Side-chain swaps in a minibinder against a Phycisphaerae ClpS domain protein

The target is an adaptor protein ClpS core domain-containing protein from Phycisphaerae: MNLWQRKMIDRYTRAMEPSKQAQSTPAPNLAPPRLDRLPGWKVLLHNDQSNEFGHVIRTVARVCLLGAQEAFDRTREAHEYGLSLLTVTHREHAELLREQLAEFGLEVTIEPES

The starting design is a minibinder of 94 residues: SQEFKKAVLKQVLPVVERLLKGEKVSEDGTDKDQLFVFAGFVRGVPEEELAKFLSDDELDSLESIVENFENGNFDLSKAELKLIKKVIDYVLAQ

The predicted pose of the binder on its target:
């Protein structure tokens, strides 16, 4: 296993570590615990046949602050599957990202995580 | 897919060829963006695939090049540019 594969596995291992953040809320349900379940907004890249892949990759990397591999993979996913999740963030930031990405001609939507 | 990878690398190759001819990295940042894209490509390739046509020394140099691109360092020697071109040419020939 090379250094590049090790870095990717470490990232995935960190993301897959157990998280016991769920807490029940009875009716009329108490607000979710603030520490482990903040509402997020998805920023979604749609497939777009009109832009060069390099343009899309550069743009999502810079606007969404993605690493090179992540931006490449997100663009490939949008191309191959029609849709790719760029990031999850708070609503105002997701709205800004959508606006910024649209300025570069990218097709982007946002929606709440749940 | 192989088609997506080739399409991306076809856009990177002219940048590498211009730099090999002695041209400077563009001031508008578009050359740096293409080199950044190359780094993203390399990170997604299993080492065993690269090892089919790269020596251990070339693999080490490629790792250093990609790390530099990820950190915003786009200073390249002629030998490094030739290695980048070697990788692109191999993939486009597949």
């Amino acid at each position: 296993m090379n250094l590049w594969q090790r870095k990717m596995i470490d990232r995935y291992t960190r993301a897959m570590e157990p998280s016991k953040q769920a807490q029940s809320t009875p009716a009329p349900n108490l607000a979710p615990p603030r520490l482990d379940r903040l509402p997020g907004w998805k920023v979604l890249l749609h497939n777009d046949q009109s832009n060069e892949f390099g343009h899309v990759i550069r743009t999502v990397a810079r606007v969404c602050l993605l690493g090179a591999q992540e931006a490449f993979d997100r663009t490939r996913e949008a191309h191959e599957y029609g849709l790719s999740l760029l990031t999850v963030t708070h609503r105002e930031h997701a709205e800004l990202l959508r606006e910024q990405l649209a300025e570069f001609g990218l097709e982007v939507t946002i929606e709440p995580e749940s | 897919s192989q088609e997506f990878k080739k399409a991306v690398l076809k856009q990177v190759l002219p940048v590498v060829e211009r730099l090999l001819k002695g041209e400077k990295v563009s001031e508008d940042g578009t050359d740096k963006d293409q080199l950044f894209v190359f780094a993203g490509f390399v990170r997604g390739v299993p080492e065993e695939e690269l090892a089919k046509f790269l020596s251990d020394d070339e693999l080490d140099s490629l790792e250093s090049i990609v790390e530099n691109f990820e950190n915003g360092n786009f200073d390249l020697s002629k030998a490094e540019l030739k290695l980048i071109k070697k990788v692109i040419d191999y993939v486009l020939a597949q």

The site is a mostly helical surface of the target. Phe53, Ile57, Ala61, Ala68 and Phe72 form a nonpolar patch, with polar residues such as Glu52, Arg58, Gln69 and Glu80 around it. The binder covers it with its first helix, which carries Phe4 and Val8, and its second, which carries Asp33, Phe36, Val37 and Phe41.

All structures and outcomes here are computed predictions, with no laboratory measurement behind them. Each mutant is made from, and compared with, the best design so far, called the parent.

1. The mutant with isoleucine in place of Phe36 is predicted to bind far worse than the parent. From the binder's second helix, the phenylalanine ring lies against the target's Ala61 and Ala68, whereas isoleucine only grazes Ala68. Alanines leave room for a large partner, and the shorter, branched side chain probably cannot fill it. Phe36 stays.

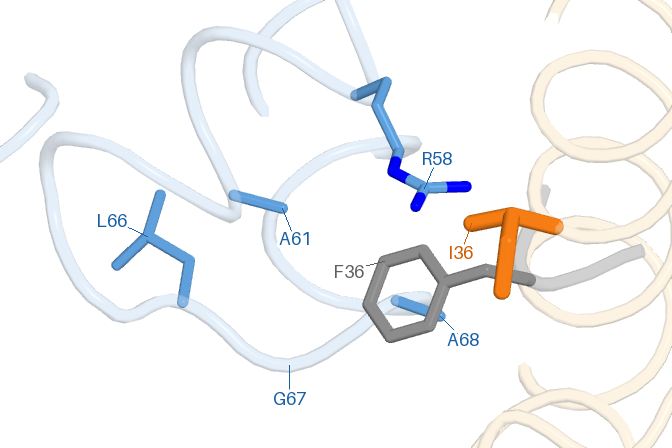
Isoleucine (orange) in place of the binder's Phe36 (gray), with target residues including Ala61 and Ala68 in blue. Only one of the repeated predictions is pictured each time, with dashes for its possible hydrogen bonds; the discussion ignores those that don't recur across predictions.

2. Tyrosine in place of Asp33 sharply reduces predicted affinity for the target. The aspartate, on the second helix, forms salt bridges with the target's Arg58 and Arg62. Tyrosine rests against both and hydrogen bonds to Arg62, but the salt bridges are gone and the binder shifts on the target. The bulky ring may not fit the original arrangement, and the swap is dropped.

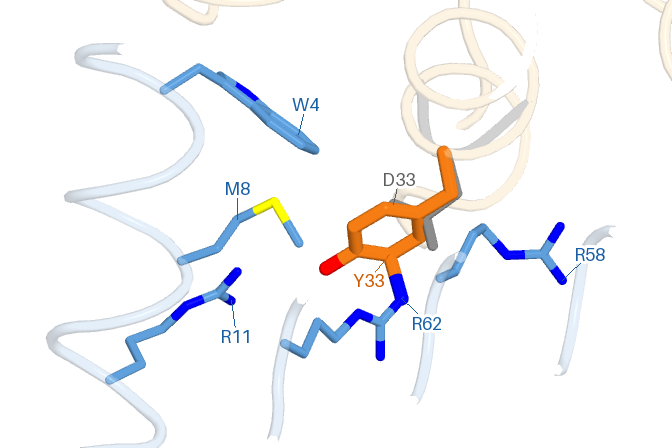
Tyrosine in place of Asp33 near the target's Arg58 and Arg62, with the old binder laid onto the new pose.

3. If we put isoleucine in place of Val37, we can expect looser binding. This second-helix valine touches the target's Ile57, and isoleucine reaches Phe53, Gly54 and Phe72 as well. The binder moves, and its Lys32 meets the target's Arg58. More contact need not mean a better fit: the extra carbon seems to crowd the interface. The parent is unchanged.

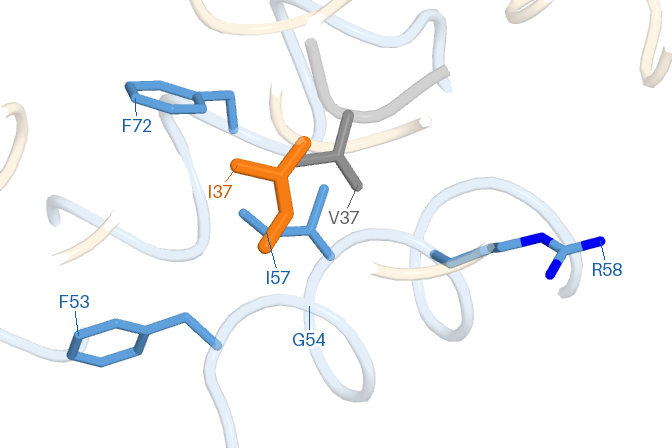
Isoleucine in place of Val37, with the target's Phe53, Gly54, Ile57 and Phe72.

4. The mutant with valine in place of Phe4 is expected to bind less strongly. On the first helix, the phenylalanine nestles among the target's Phe53, Phe72, Thr75, Arg76 and His79, of which valine reaches only Phe53. New contacts elsewhere, with the target's Gly54 and Arg58, apparently do not make up for vacating this partly aromatic pocket. Phe4 is kept.

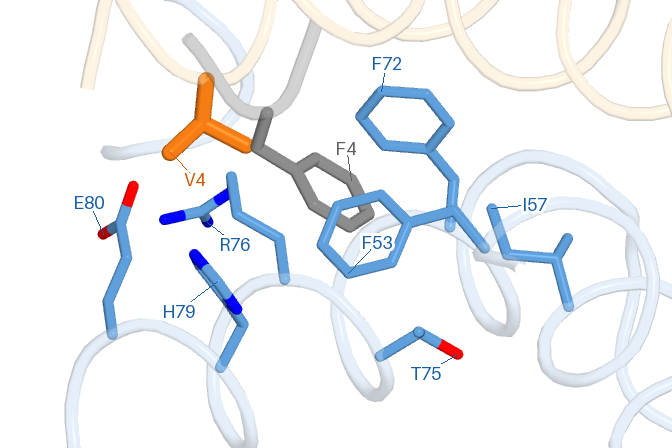
Valine in place of Phe4, with the target's Phe53, Phe72, Thr75, Arg76 and His79.

5. With arginine in place of Gln34, the binder is predicted to outbind the parent. The glutamine, on the second helix, just brushes the target's Gly54, while arginine forms a salt bridge with Glu52. That charge pair is the likeliest source of the gain, although the binder's Lys5, Val37 and Glu70 also pick up contacts. This mutant becomes the parent.

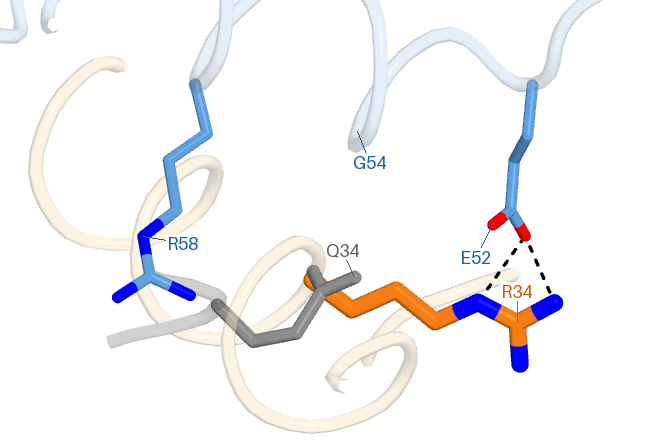
Arginine in place of Gln34, with the target's Glu52, Gly54 and Arg58.

6. Set against this parent, the mutant with asparagine in place of Asp33 is predicted to bind better. Here the aspartate lies against the target's Gly54, His55 and Arg58, forming a salt bridge with the last. Asparagine keeps the Gly54 and Arg58 contacts and trades the salt bridge for a hydrogen bond. Taken with the tyrosine result, this suggests that compact size matters more than charge, though the contacts do not explain the gain. Asn33 is carried forward with Arg34.

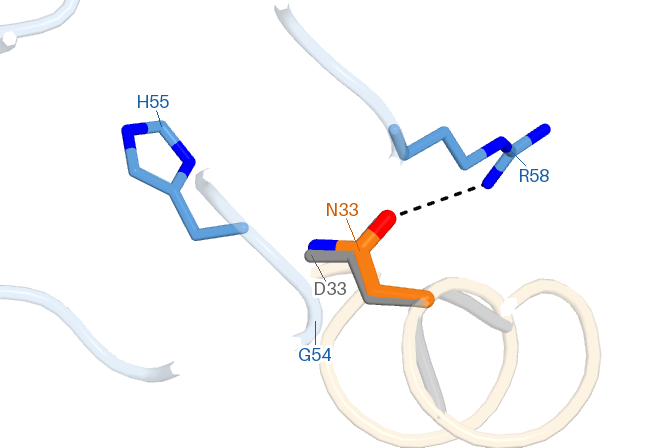
Asparagine in place of Asp33 near the target's Gly54, His55 and Arg58, with the old binder laid onto the new pose.

7. Tyrosine in place of Val8 greatly reduces computed affinity. Either side chain reaches from the first helix to the target's Phe53 and Phe72, but with tyrosine the binder sits differently. Its Phe4, Val37 and Phe41 lose touch with the target's Thr75, Ile57 and Phe72, respectively. The large ring probably acts as a wedge, and Val8 is retained.

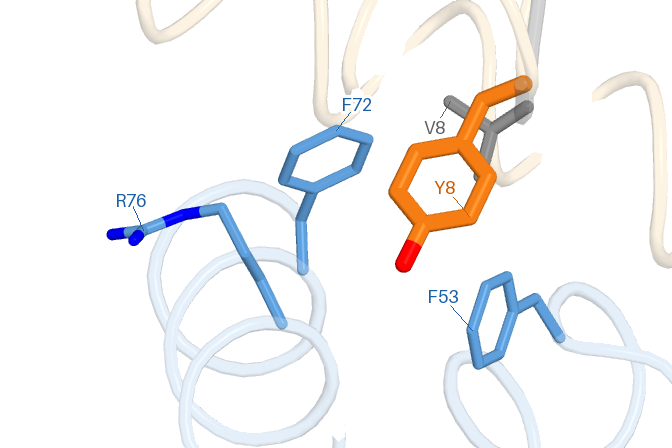
Tyrosine in place of Val8, with the target's Phe53, Phe72 and Arg76.

8. If we introduce arginine in place of Leu50, predicted binding holds steady. The leucine, on the third helix, touches the target's Trp4, outside the main site, and arginine finds no lasting partner. That outlying contact appears to contribute little. The swap is not kept.

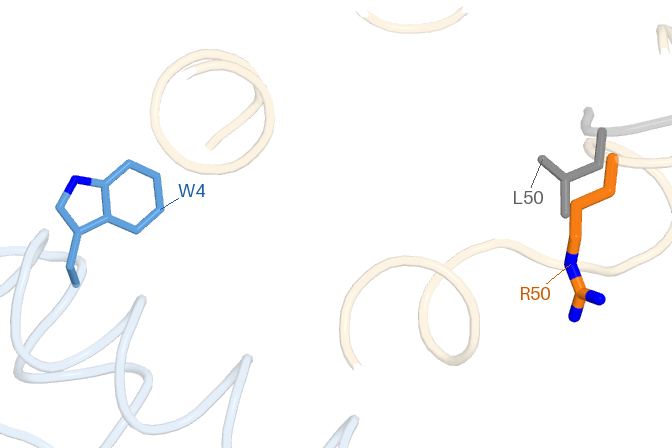
Arginine in place of Leu50, with the target's Trp4.

9. The mutant with glutamine in place of Arg43 is expected to bind about as strongly as the parent. The second-helix arginine leans on the target's Gln69 and lies near Lys7, another positive charge. Glutamine removes that pairing, keeps the Gln69 contact and hydrogen bonds to its backbone. These changes look helpful, and the contacts leave it unclear why no gain follows. Arg43 remains.

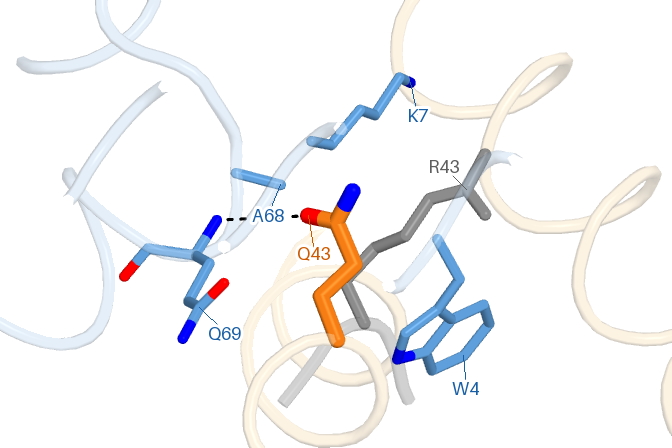
Glutamine in place of Arg43, with the target's Lys7, Ala68 and Gln69.

10. With glutamine in place of Phe74, the binder is predicted to track the parent closely. This loop phenylalanine rests on the target's Arg58, whereas glutamine makes no persistent contact. The hydrogen bond from the binder's Asn33 to Arg58 also disappears, so neither interaction seems essential. The parent stands.

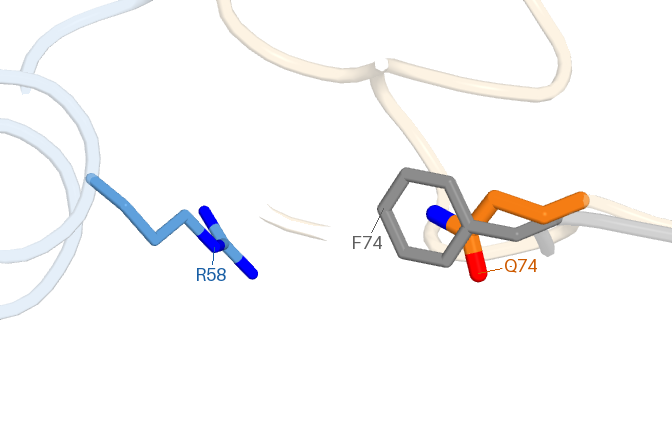
Glutamine in place of Phe74, with the target's Arg58.

11. When the mutant with serine in place of Gly40 is compared with the parent, its modelled binding is far worse. The glycine, on the second helix, skims the target's Ala68, Gln69 and Phe72. Serine presses on Ala68 and Phe72 and hydrogen bonds to the Ala68 backbone, but the binder's Asn33 and Val37 lose their packing against the target's Arg58 and Phe72, respectively. Even a small side chain seems to obstruct the helix's close approach. Gly40 stays.

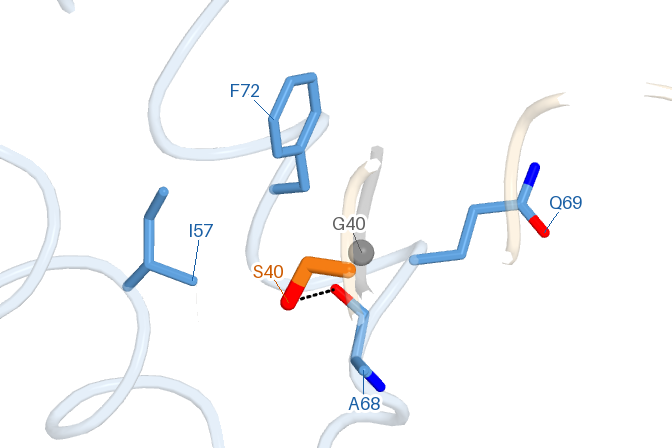
Serine in place of Gly40, with the target's Ile57, Ala68, Gln69 and Phe72.

12. Tryptophan in place of Phe36 lowers predicted affinity by a wide margin. In the current parent, the phenylalanine fits among the target's Ile57, Arg58, Ala61 and Ala68. Tryptophan exchanges Ile57 for Gly67, and contacts elsewhere rearrange. Since isoleucine also does poorly, the hollow appears to suit phenylalanine's particular size and shape. The swap is discarded.

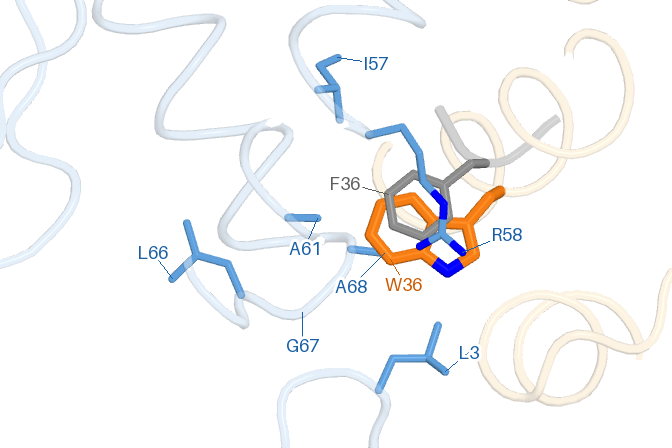
Tryptophan in place of Phe36, with the target's Ile57, Arg58, Ala61, Gly67 and Ala68.

13. If we put glutamine in place of Gly44, we can expect much looser binding. This second-helix glycine makes only glancing contact with the target's Gln69. Glutamine lies against Phe72 and hydrogen bonds to Asp73 and the Gln69 backbone. As at position 40, the new bonds probably fail to repay the cost of accommodating a polar side chain where there was none. Gly44 is kept.

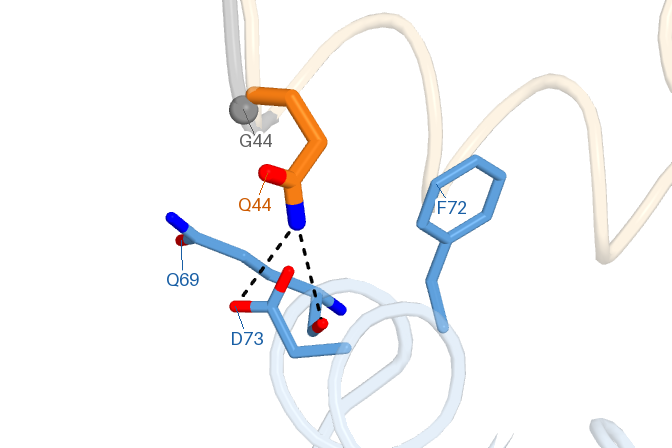
Glutamine in place of Gly44, with the target's Gln69, Phe72 and Asp73.

14. The mutant with isoleucine in place of Val42 is predicted to bind about as well as the parent. The valine, on the second helix, touches the target's Trp4, while isoleucine has no consistent contact. As with the binder's Leu50, reaching Trp4 seems dispensable. The parent is unchanged.

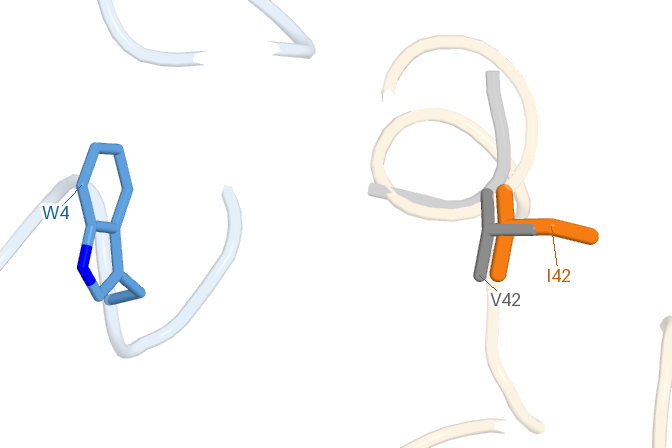
Isoleucine in place of Val42, with the target's Trp4.

15. With glutamate in place of Phe74, the binder is expected to roughly match the parent. The ring's contact with the target's Arg58 is lost, as is the hydrogen bond from the binder's Asn33. Glutamate forms no stable salt bridge with Arg58, so an opposite charge nearby does not guarantee pairing. Phe74 remains.

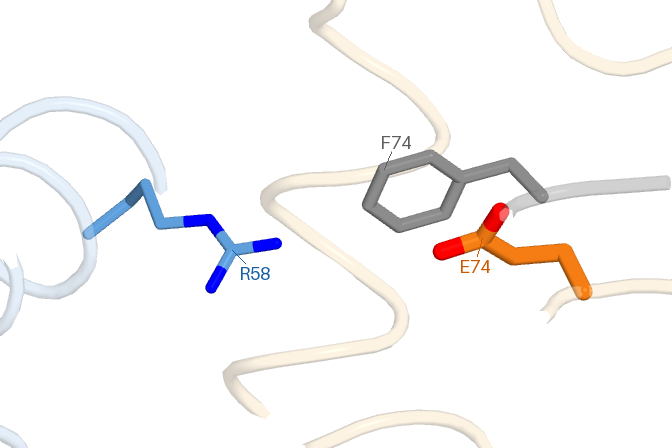
Glutamate in place of Phe74, with the target's Arg58.

16. Judged against the parent, the mutant with alanine in place of Val37 has better predicted binding. The valine bears on the target's Ile57 and Phe72, whereas alanine only lightly meets these and Gly54. Meanwhile the binder's Asn33 gains contact with the target's His55. A smaller side chain may let the second helix settle more comfortably, which agrees with the earlier loss from isoleucine. Ala37 is carried forward.

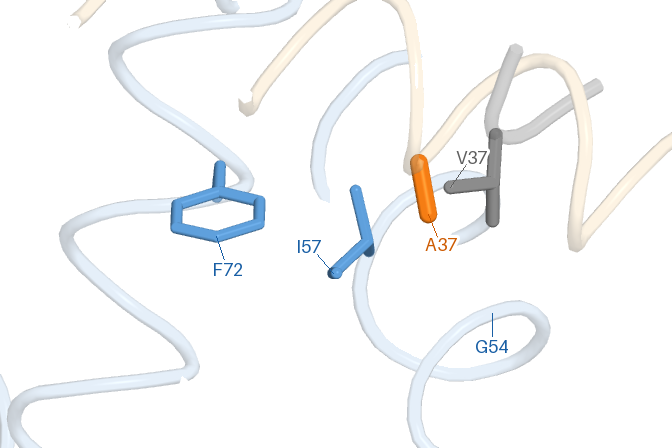
Alanine in place of Val37, with the target's Gly54, Ile57 and Phe72.

The best design combines Asn33, Arg34 and Ala37. Its interface is modelled with confidence, and it is predicted to bind far better than the starting design: SQEFKKAVLKQVLPVVERLLKGEKVSEDGTDKNRLFAFAGFVRGVPEEELAKFLSDDELDSLESIVENFENGNFDLSKAELKLIKKVIDYVLAQ

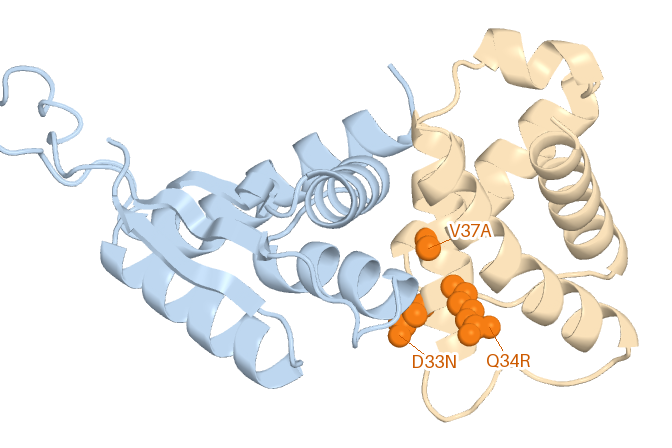
The whole final complex, with the target pale blue, the binder pale orange and the side chains that differ from the start as orange spheres.

Against this target, the predictions favor two phenylalanine anchors on the binder. Phe4 occupies the pocket lined by the target's Phe53, Phe72 and His79, and Phe36 covers its Ile57, Ala61 and Ala68. They also favor arginine at binder position 34, paired with the target's Glu52, and a compact, neutral asparagine at 33, beside the target's Arg58.

Where the binder's helices pass the target's Phe72, the predictions favor small residues: valine at 8, alanine at 37 and glycine at 40 and 44. They argue against adding bulk at these positions, even when it brings new contacts or hydrogen bonds, and against tyrosine at 33, a smaller branched residue at either anchor, or tryptophan at 36. The swaps tried at binder positions 42, 43, 50 and 74 make little predicted difference.